# A helical minibinder against a YceI-like protein

The starting design is a 63-residue minibinder whose second and third helices sit against a lipid/polyisoprenoid-binding YceI-like domain-containing protein from Pseudomonadota.

Target: MRFWTALAATAALPLLGAAVPAGAITYHIDPAHAQVQAKVGFFGLGSKTARFPKLEGRVALSDRDAQAVTLDVQIDAQALEAGDSLTRSRLRGEDFFNVDHYRHVTFHGSSMTRTGPHSAQVAGTISARGVTRPATLMVEFSQPFAAMTGREPVHIAATTRIDRRDFGMTAYPLIVGRQVTIAIDADLMPSGV

Starting binder: MKPISSLSPEEYRRFRRALRKVAKAYGNNRELLRELTREFHMYKNGEVPDEEIDEFLDRFLRE

The predicted pose of the binder on its target:
């Protein structure tokens, strides 16, 4: 008998990087209202987009340390979608995400600089195709930090840019752009811890 | 293998327009145009013989 427990799996994600600050305010990503898009330029046809509808993760903030954050996101790259079957096949294949060997793409954020009442830069790493590289997310929250007490849902919108070649995605160097824009949109639900 | 002419009319038109801009910017640099054309068709069709790429470019540059 099989039981869907995907939400329980998100609760098991470990805290990585810096120590969890005292007074932690914690959220988990609502898998039903979360997605990631990765967009890259494509010569002659505009751009190609990979959509990642299946992800999980958590966010921990501190009410005592404005720079303290733990942001862990795990993306199921095997579930990626694209605008057509050829693009989907290419993105899943060994020239790009190689999802049969590397099912997950992850982001781990461990420090932040608040850039406004609702916004921050989060420093961390992205792991894809077995390669880990530094990355910075530009993050917007639907509520100001002062209102984020861990008692109400919050929406997060984040963006970053990577060079796909840093992850071994070197195919089609002329028609597929190097810079990939990644956009994350998710509802954050109180975790109660 | 599929010949280059099997591209959809819209895809072919958009690709040729983009290729024309590159040709103007780089003085009809044949090697650059050839590599762009090869990558485009390899992405779409897998493999295209070099002779067919060269025939495409010969027609393209005459226009």

On binder helix 2, Glu11 and Arg14 lie against target Leu45, while Phe15, Ala18 and Val22 gather around target Phe43. On helix 3, Leu36 touches target Phe43 and Leu174, Glu39 meets the target loop from Tyr172 to Ile175, and Tyr43 and Lys44 reach the target helix carrying Leu86.

All structures and binding effects here are model predictions, and experiments might show otherwise. Each design makes one swap in the template, meaning the best design so far.

## Helix 2 and the target's Phe43 loop

Changing binder phenylalanine 15 to tryptophan is predicted to strengthen binding. Both rings rest on target Phe43, but the indole offers more surface and may enclose it more fully. Elsewhere, binder Leu19 comes into contact with target Phe43, and binder Phe40 with target Ile175. This design becomes the template.

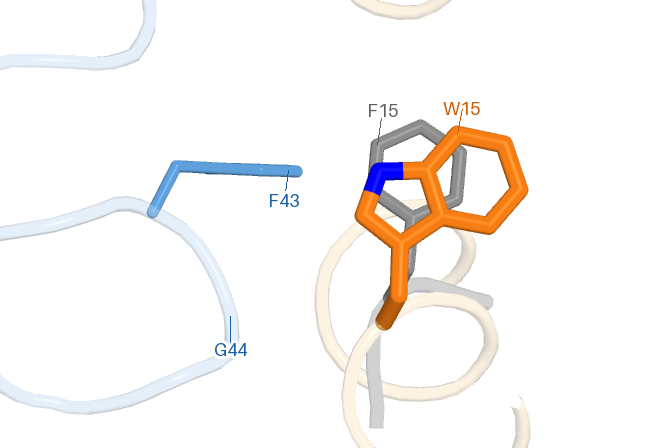
Binder phenylalanine 15 (old side chain, gray) to tryptophan (new side chain, orange), with target Phe43 and Gly44 in blue. The close-ups each come from a single predicted structure, whose polar contacts are dashed; the text goes by what most predictions agree on, which may be fewer bonds.

Swapping binder alanine 18 to asparagine leaves predicted binding about the same. Alanine touches only target Phe43, whereas asparagine also reaches Gly44 and hydrogen-bonds to its backbone. A polar group gives up bonds to water on entering an interface, which may cancel the gain. The template keeps Ala18.

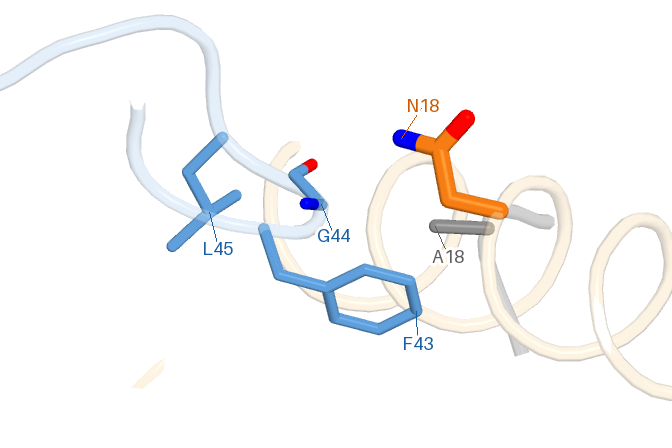
Alanine 18 to asparagine, beside target Phe43, Gly44 and Leu45.

## The far end of helix 3

With binder tyrosine 43 changed to tryptophan, the design ranks far worse, and no reliable bound arrangement emerges. The tyrosine lies among target Phe42, Arg90, Tyr172 and Ile175, hydrogen-bonds to Thr87, and bonds to Arg90 through its own backbone. Tryptophan is bulkier and has no hydroxyl, so it probably neither fits this space nor preserves the bond to Thr87. Tyr43 stays.

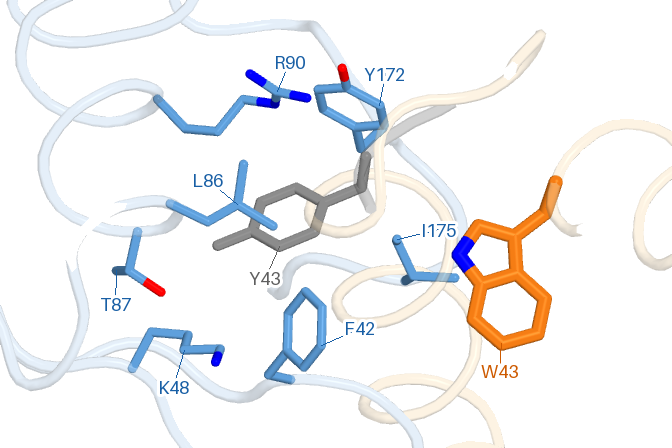
Tyrosine 43 to tryptophan, overlaid on the template's pose, with target Phe42, Lys48, Leu86, Thr87, Arg90, Tyr172 and Ile175.

The swap of binder phenylalanine 40 to tyrosine is predicted to impair binding severely, leaving the binder's placement uncertain. In the template, this ring contacts target Phe42, Leu45 and Ile175, all hydrophobic. Tyrosine adds only a hydroxyl, but in such surroundings that group may lack both room and a bonding partner. Phe40 is retained.

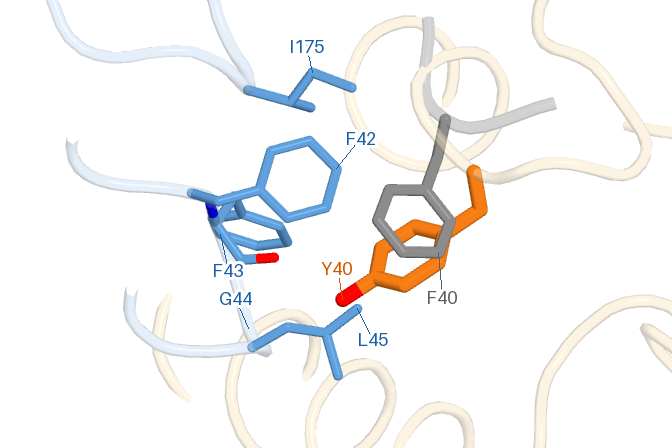
Phenylalanine 40 to tyrosine, placed on the template's pose, with target Phe42, Phe43, Gly44, Leu45 and Ile175.

Binder methionine 42 to tyrosine gives a design predicted to bind more weakly. Methionine just grazes target Arg90 and Tyr172, while the new ring makes fuller contact with Tyr172 alone. That pairing of aromatics looks attractive, and the contacts do not explain the decline. The template keeps its methionine.

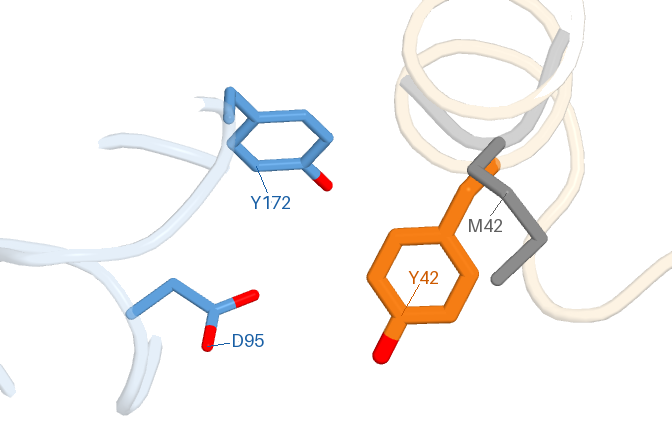
Methionine 42 to tyrosine, with target Asp95 and Tyr172.

## Helix 3 beside target Leu174

Changing binder glutamate 35 to arginine is predicted to improve binding. Glutamate only brushes target Leu174, but arginine settles against it. Its long side chain can plausibly lay its hydrocarbon portion on the leucine while keeping the charged tip in water. The gain comes even though binder Leu19 loses contact with target Phe43, and binder Phe40 with target Leu45 and Ile175. Arg35 joins Trp15 in the template.

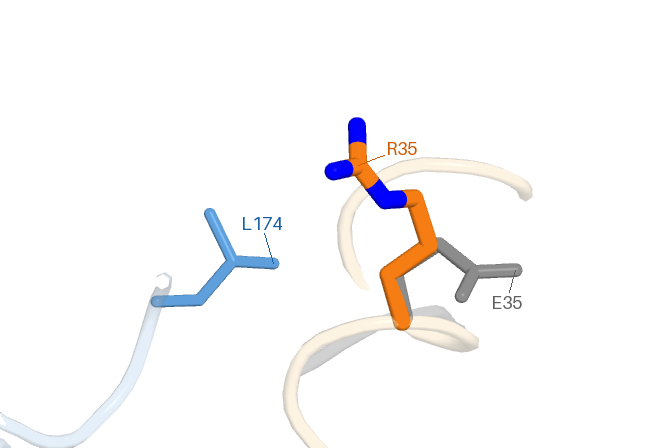
Glutamate 35 to arginine, next to target Leu174.

## Positions 43 and 18 with Arg35 in place

On this template, binder tyrosine 43 to tryptophan again ranks far worse, with no dependable model of the complex. The tyrosine here has all its earlier contacts and hydrogen bonds, and also touches target Leu86. The repeated result suggests that the problem is local to this closely surrounded site, and the swap is dropped.

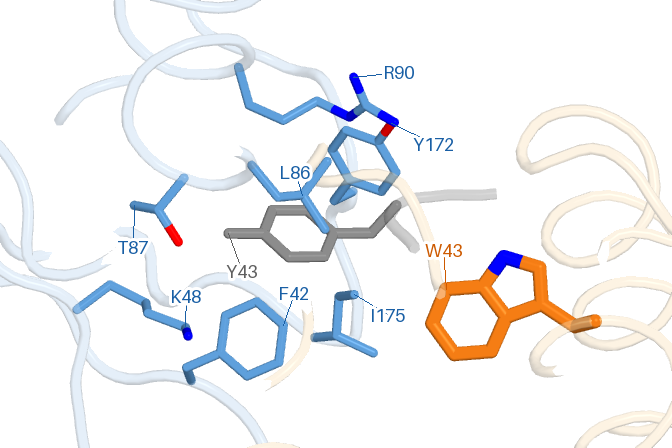
Tyrosine 43 to tryptophan, superimposed on the template's pose, among target Phe42, Lys48, Leu86, Thr87, Arg90, Tyr172 and Ile175.

Binder alanine 18 to asparagine is now predicted to weaken binding. As before, asparagine keeps the contact with target Phe43 and adds a hydrogen bond to the Gly44 backbone. Binder Leu19 also regains target Phe43, and binder Phe40 regains target Leu45. These additions may not repay the cost of a polar residue that suits a helix less well than alanine, though the contacts leave unclear why the two templates respond differently. Ala18 remains.

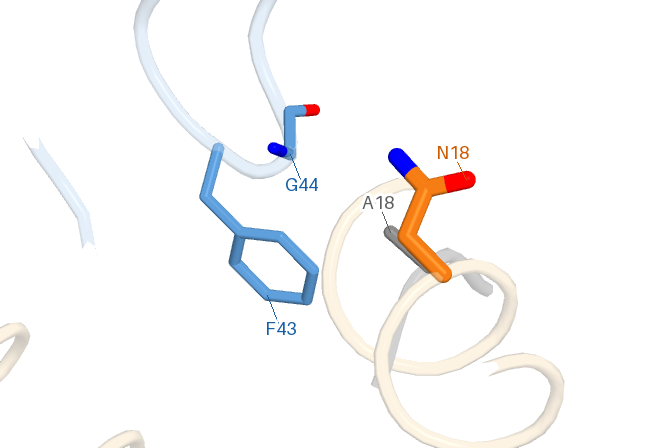
Alanine 18 to asparagine, near target Phe43 and Gly44.

## Along the target loop from Tyr172 to Ile175

When binder glutamate 39 is changed to asparagine, the design is predicted to bind much worse and cannot be positioned with confidence. Glutamate lies along target Tyr172, Pro173, Leu174 and Ile175, and hydrogen-bonds to the backbone of the last two. Its carboxylate is well suited to accepting bonds from neighbouring backbone NH groups. Asparagine is shorter and neutral, and probably cannot reproduce that grip. Glu39 is kept.

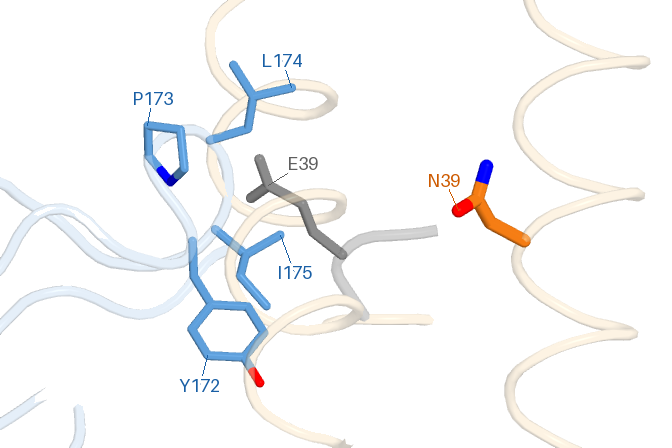
Glutamate 39 to asparagine, laid onto the template's pose, with target Tyr172, Pro173, Leu174 and Ile175.

Swapping binder arginine 35 to leucine is predicted to weaken binding greatly, and the bound arrangement becomes uncertain. Arginine's contact is with target Leu174, which might seem a natural partner for another leucine. Yet both glutamate and arginine give a defined complex, so this position may need a flexible side chain with a water-friendly tip. The contact alone does not account for so large a drop. Arg35 stays.

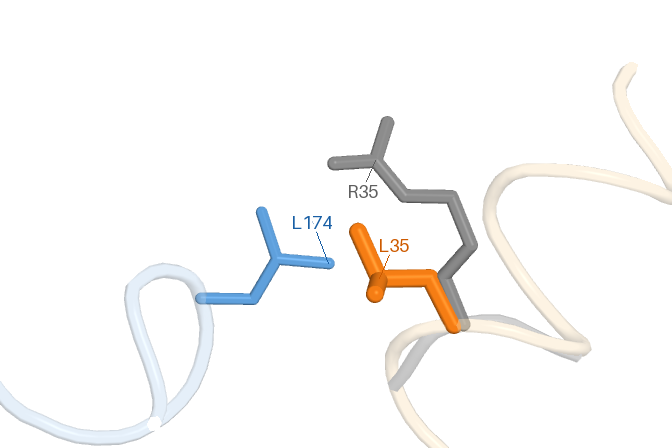
Arginine 35 to leucine, overlaid on the template's pose, beside target Leu174.

Binder glutamate 39 to glutamine ranks far worse, with no trustworthy placement on the target. Glutamine has the same reach as glutamate, but replaces one accepting oxygen with a donating NH2 and loses the charge. Length alone therefore seems insufficient, and the bonds to the backbone of target Leu174 and Ile175 probably depend on the carboxylate. The template is unchanged.

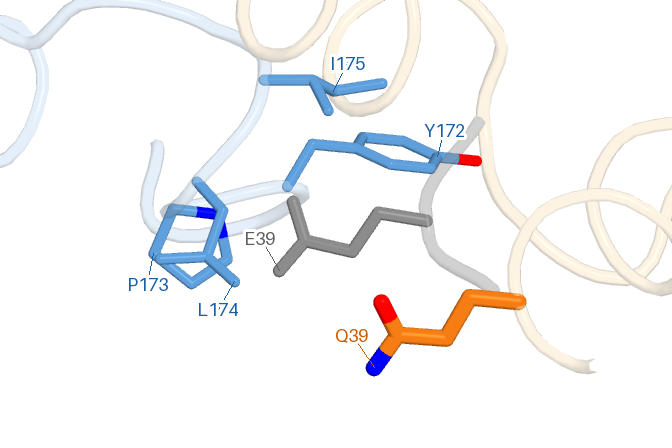
Glutamate 39 to glutamine, placed on the template's pose, along target Tyr172, Pro173, Leu174 and Ile175.

With binder leucine 36 changed to isoleucine, the design is predicted to bind more tightly. Both isomers bridge target Phe43 and Leu174, so the difference appears around them. Binder Leu19 returns to target Phe43, binder Leu32 reaches target Leu174, and binder Phe40 recovers target Ile175. Isoleucine branches closer to the backbone, which may let these neighbours sit more snugly on the target. Ile36 is carried forward in the template.

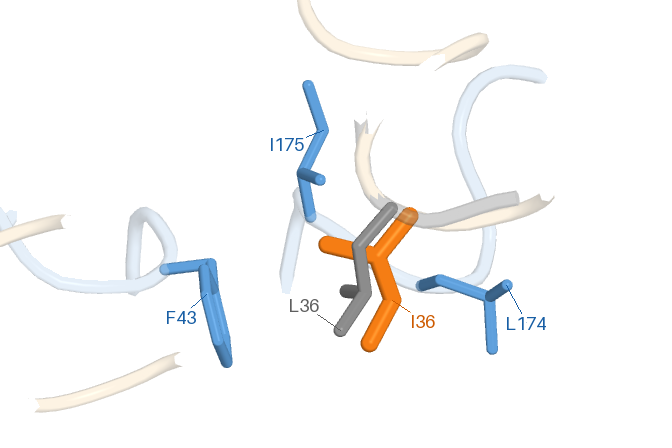
Leucine 36 to isoleucine, with target Phe43, Leu174 and Ile175.

## Side-chain chemistry at positions 18, 43 and 39

Changing binder alanine 18 to aspartate is predicted to impair binding sharply. Like asparagine, aspartate touches target Phe43 and Gly44 and hydrogen-bonds to the Gly44 backbone. Since the contacts match, the larger penalty probably comes from partly burying a negative charge beside an aromatic ring. The template retains Ala18.

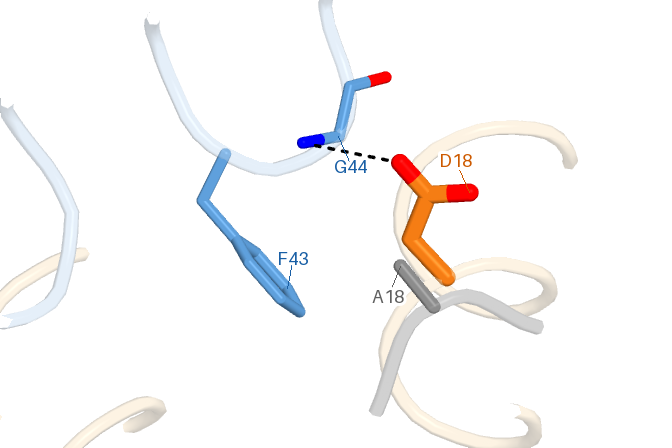
Alanine 18 to aspartate, beside target Phe43 and Gly44.

The design carrying binder tyrosine 43 to aspartate ranks far worse and yields no convincing complex. Aspartate could in principle pair with target Arg90. However, it lacks the ring that contacts target Phe42, Leu86, Tyr172 and Ile175, and is probably too short to reach Thr87. Together with the tryptophan designs, this suggests a site matched to tyrosine's size and hydroxyl, and Tyr43 is kept.

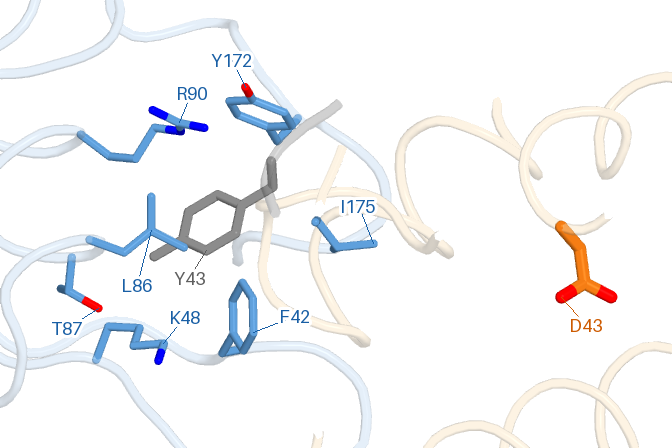
Tyrosine 43 to aspartate, superimposed on the template's pose, with target Phe42, Lys48, Leu86, Thr87, Arg90, Tyr172 and Ile175.

Binder glutamate 39 to leucine is predicted to bind far more weakly, with its position on the target unresolved. Leucine might suit the hydrophobic side chains of target Pro173, Leu174 and Ile175, but its side chain cannot hydrogen-bond to their backbone. As with the two amides, loss of the carboxylate is the likely cause. Glu39 remains.

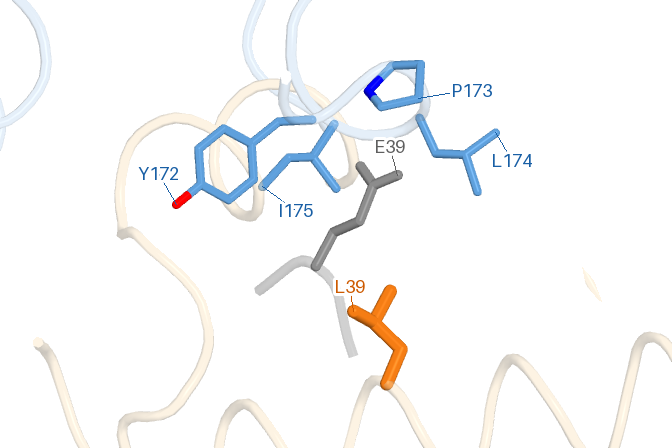
Glutamate 39 to leucine, laid onto the template's pose, against target Tyr172, Pro173, Leu174 and Ile175.

## What this target wants from a binder

The best design combines phenylalanine 15 to tryptophan, glutamate 35 to arginine and leucine 36 to isoleucine. It is predicted to bind far better than the starting design, and its interface is modelled with confidence.

Best binder: MKPISSLSPEEYRRWRRALRKVAKAYGNNRELLRRITREFHMYKNGEVPDEEIDEFLDRFLRE

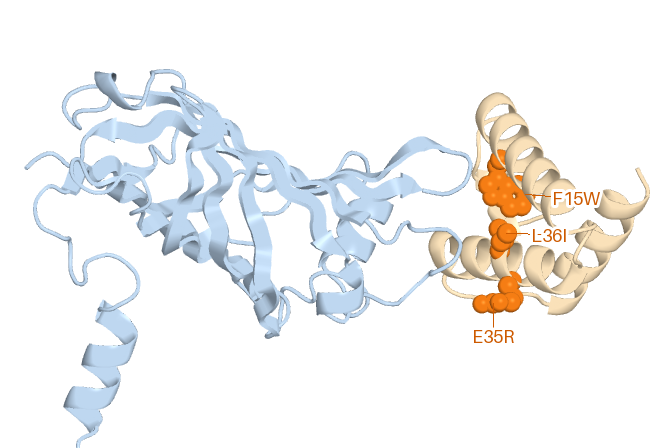
The whole final complex, with the target in pale blue, the binder in pale orange and the side chains that differ from the start as orange spheres.

The predictions favor a hydrophobic cradle for target Phe43, built from a large aromatic at binder position 15, a small alanine at 18, Leu19, Val22, isoleucine at 36 and an unsubstituted phenyl ring at 40. Beside target Leu174, they favor binder Leu32 and a long, charged arginine at 35. They also favor two precise polar anchors on the binder: the Glu39 carboxylate against the backbone of target Leu174 and Ile175, and Tyr43 bonded to target Thr87 and Arg90.

On the binder, the changes to avoid are neutral replacements at 39, tryptophan or aspartate at 43, tyrosine at 40 or 42, leucine at 35, and polar residues at 18, especially aspartate. In these models, an added contact or hydrogen bond appears to help only when the whole side chain suits its surroundings.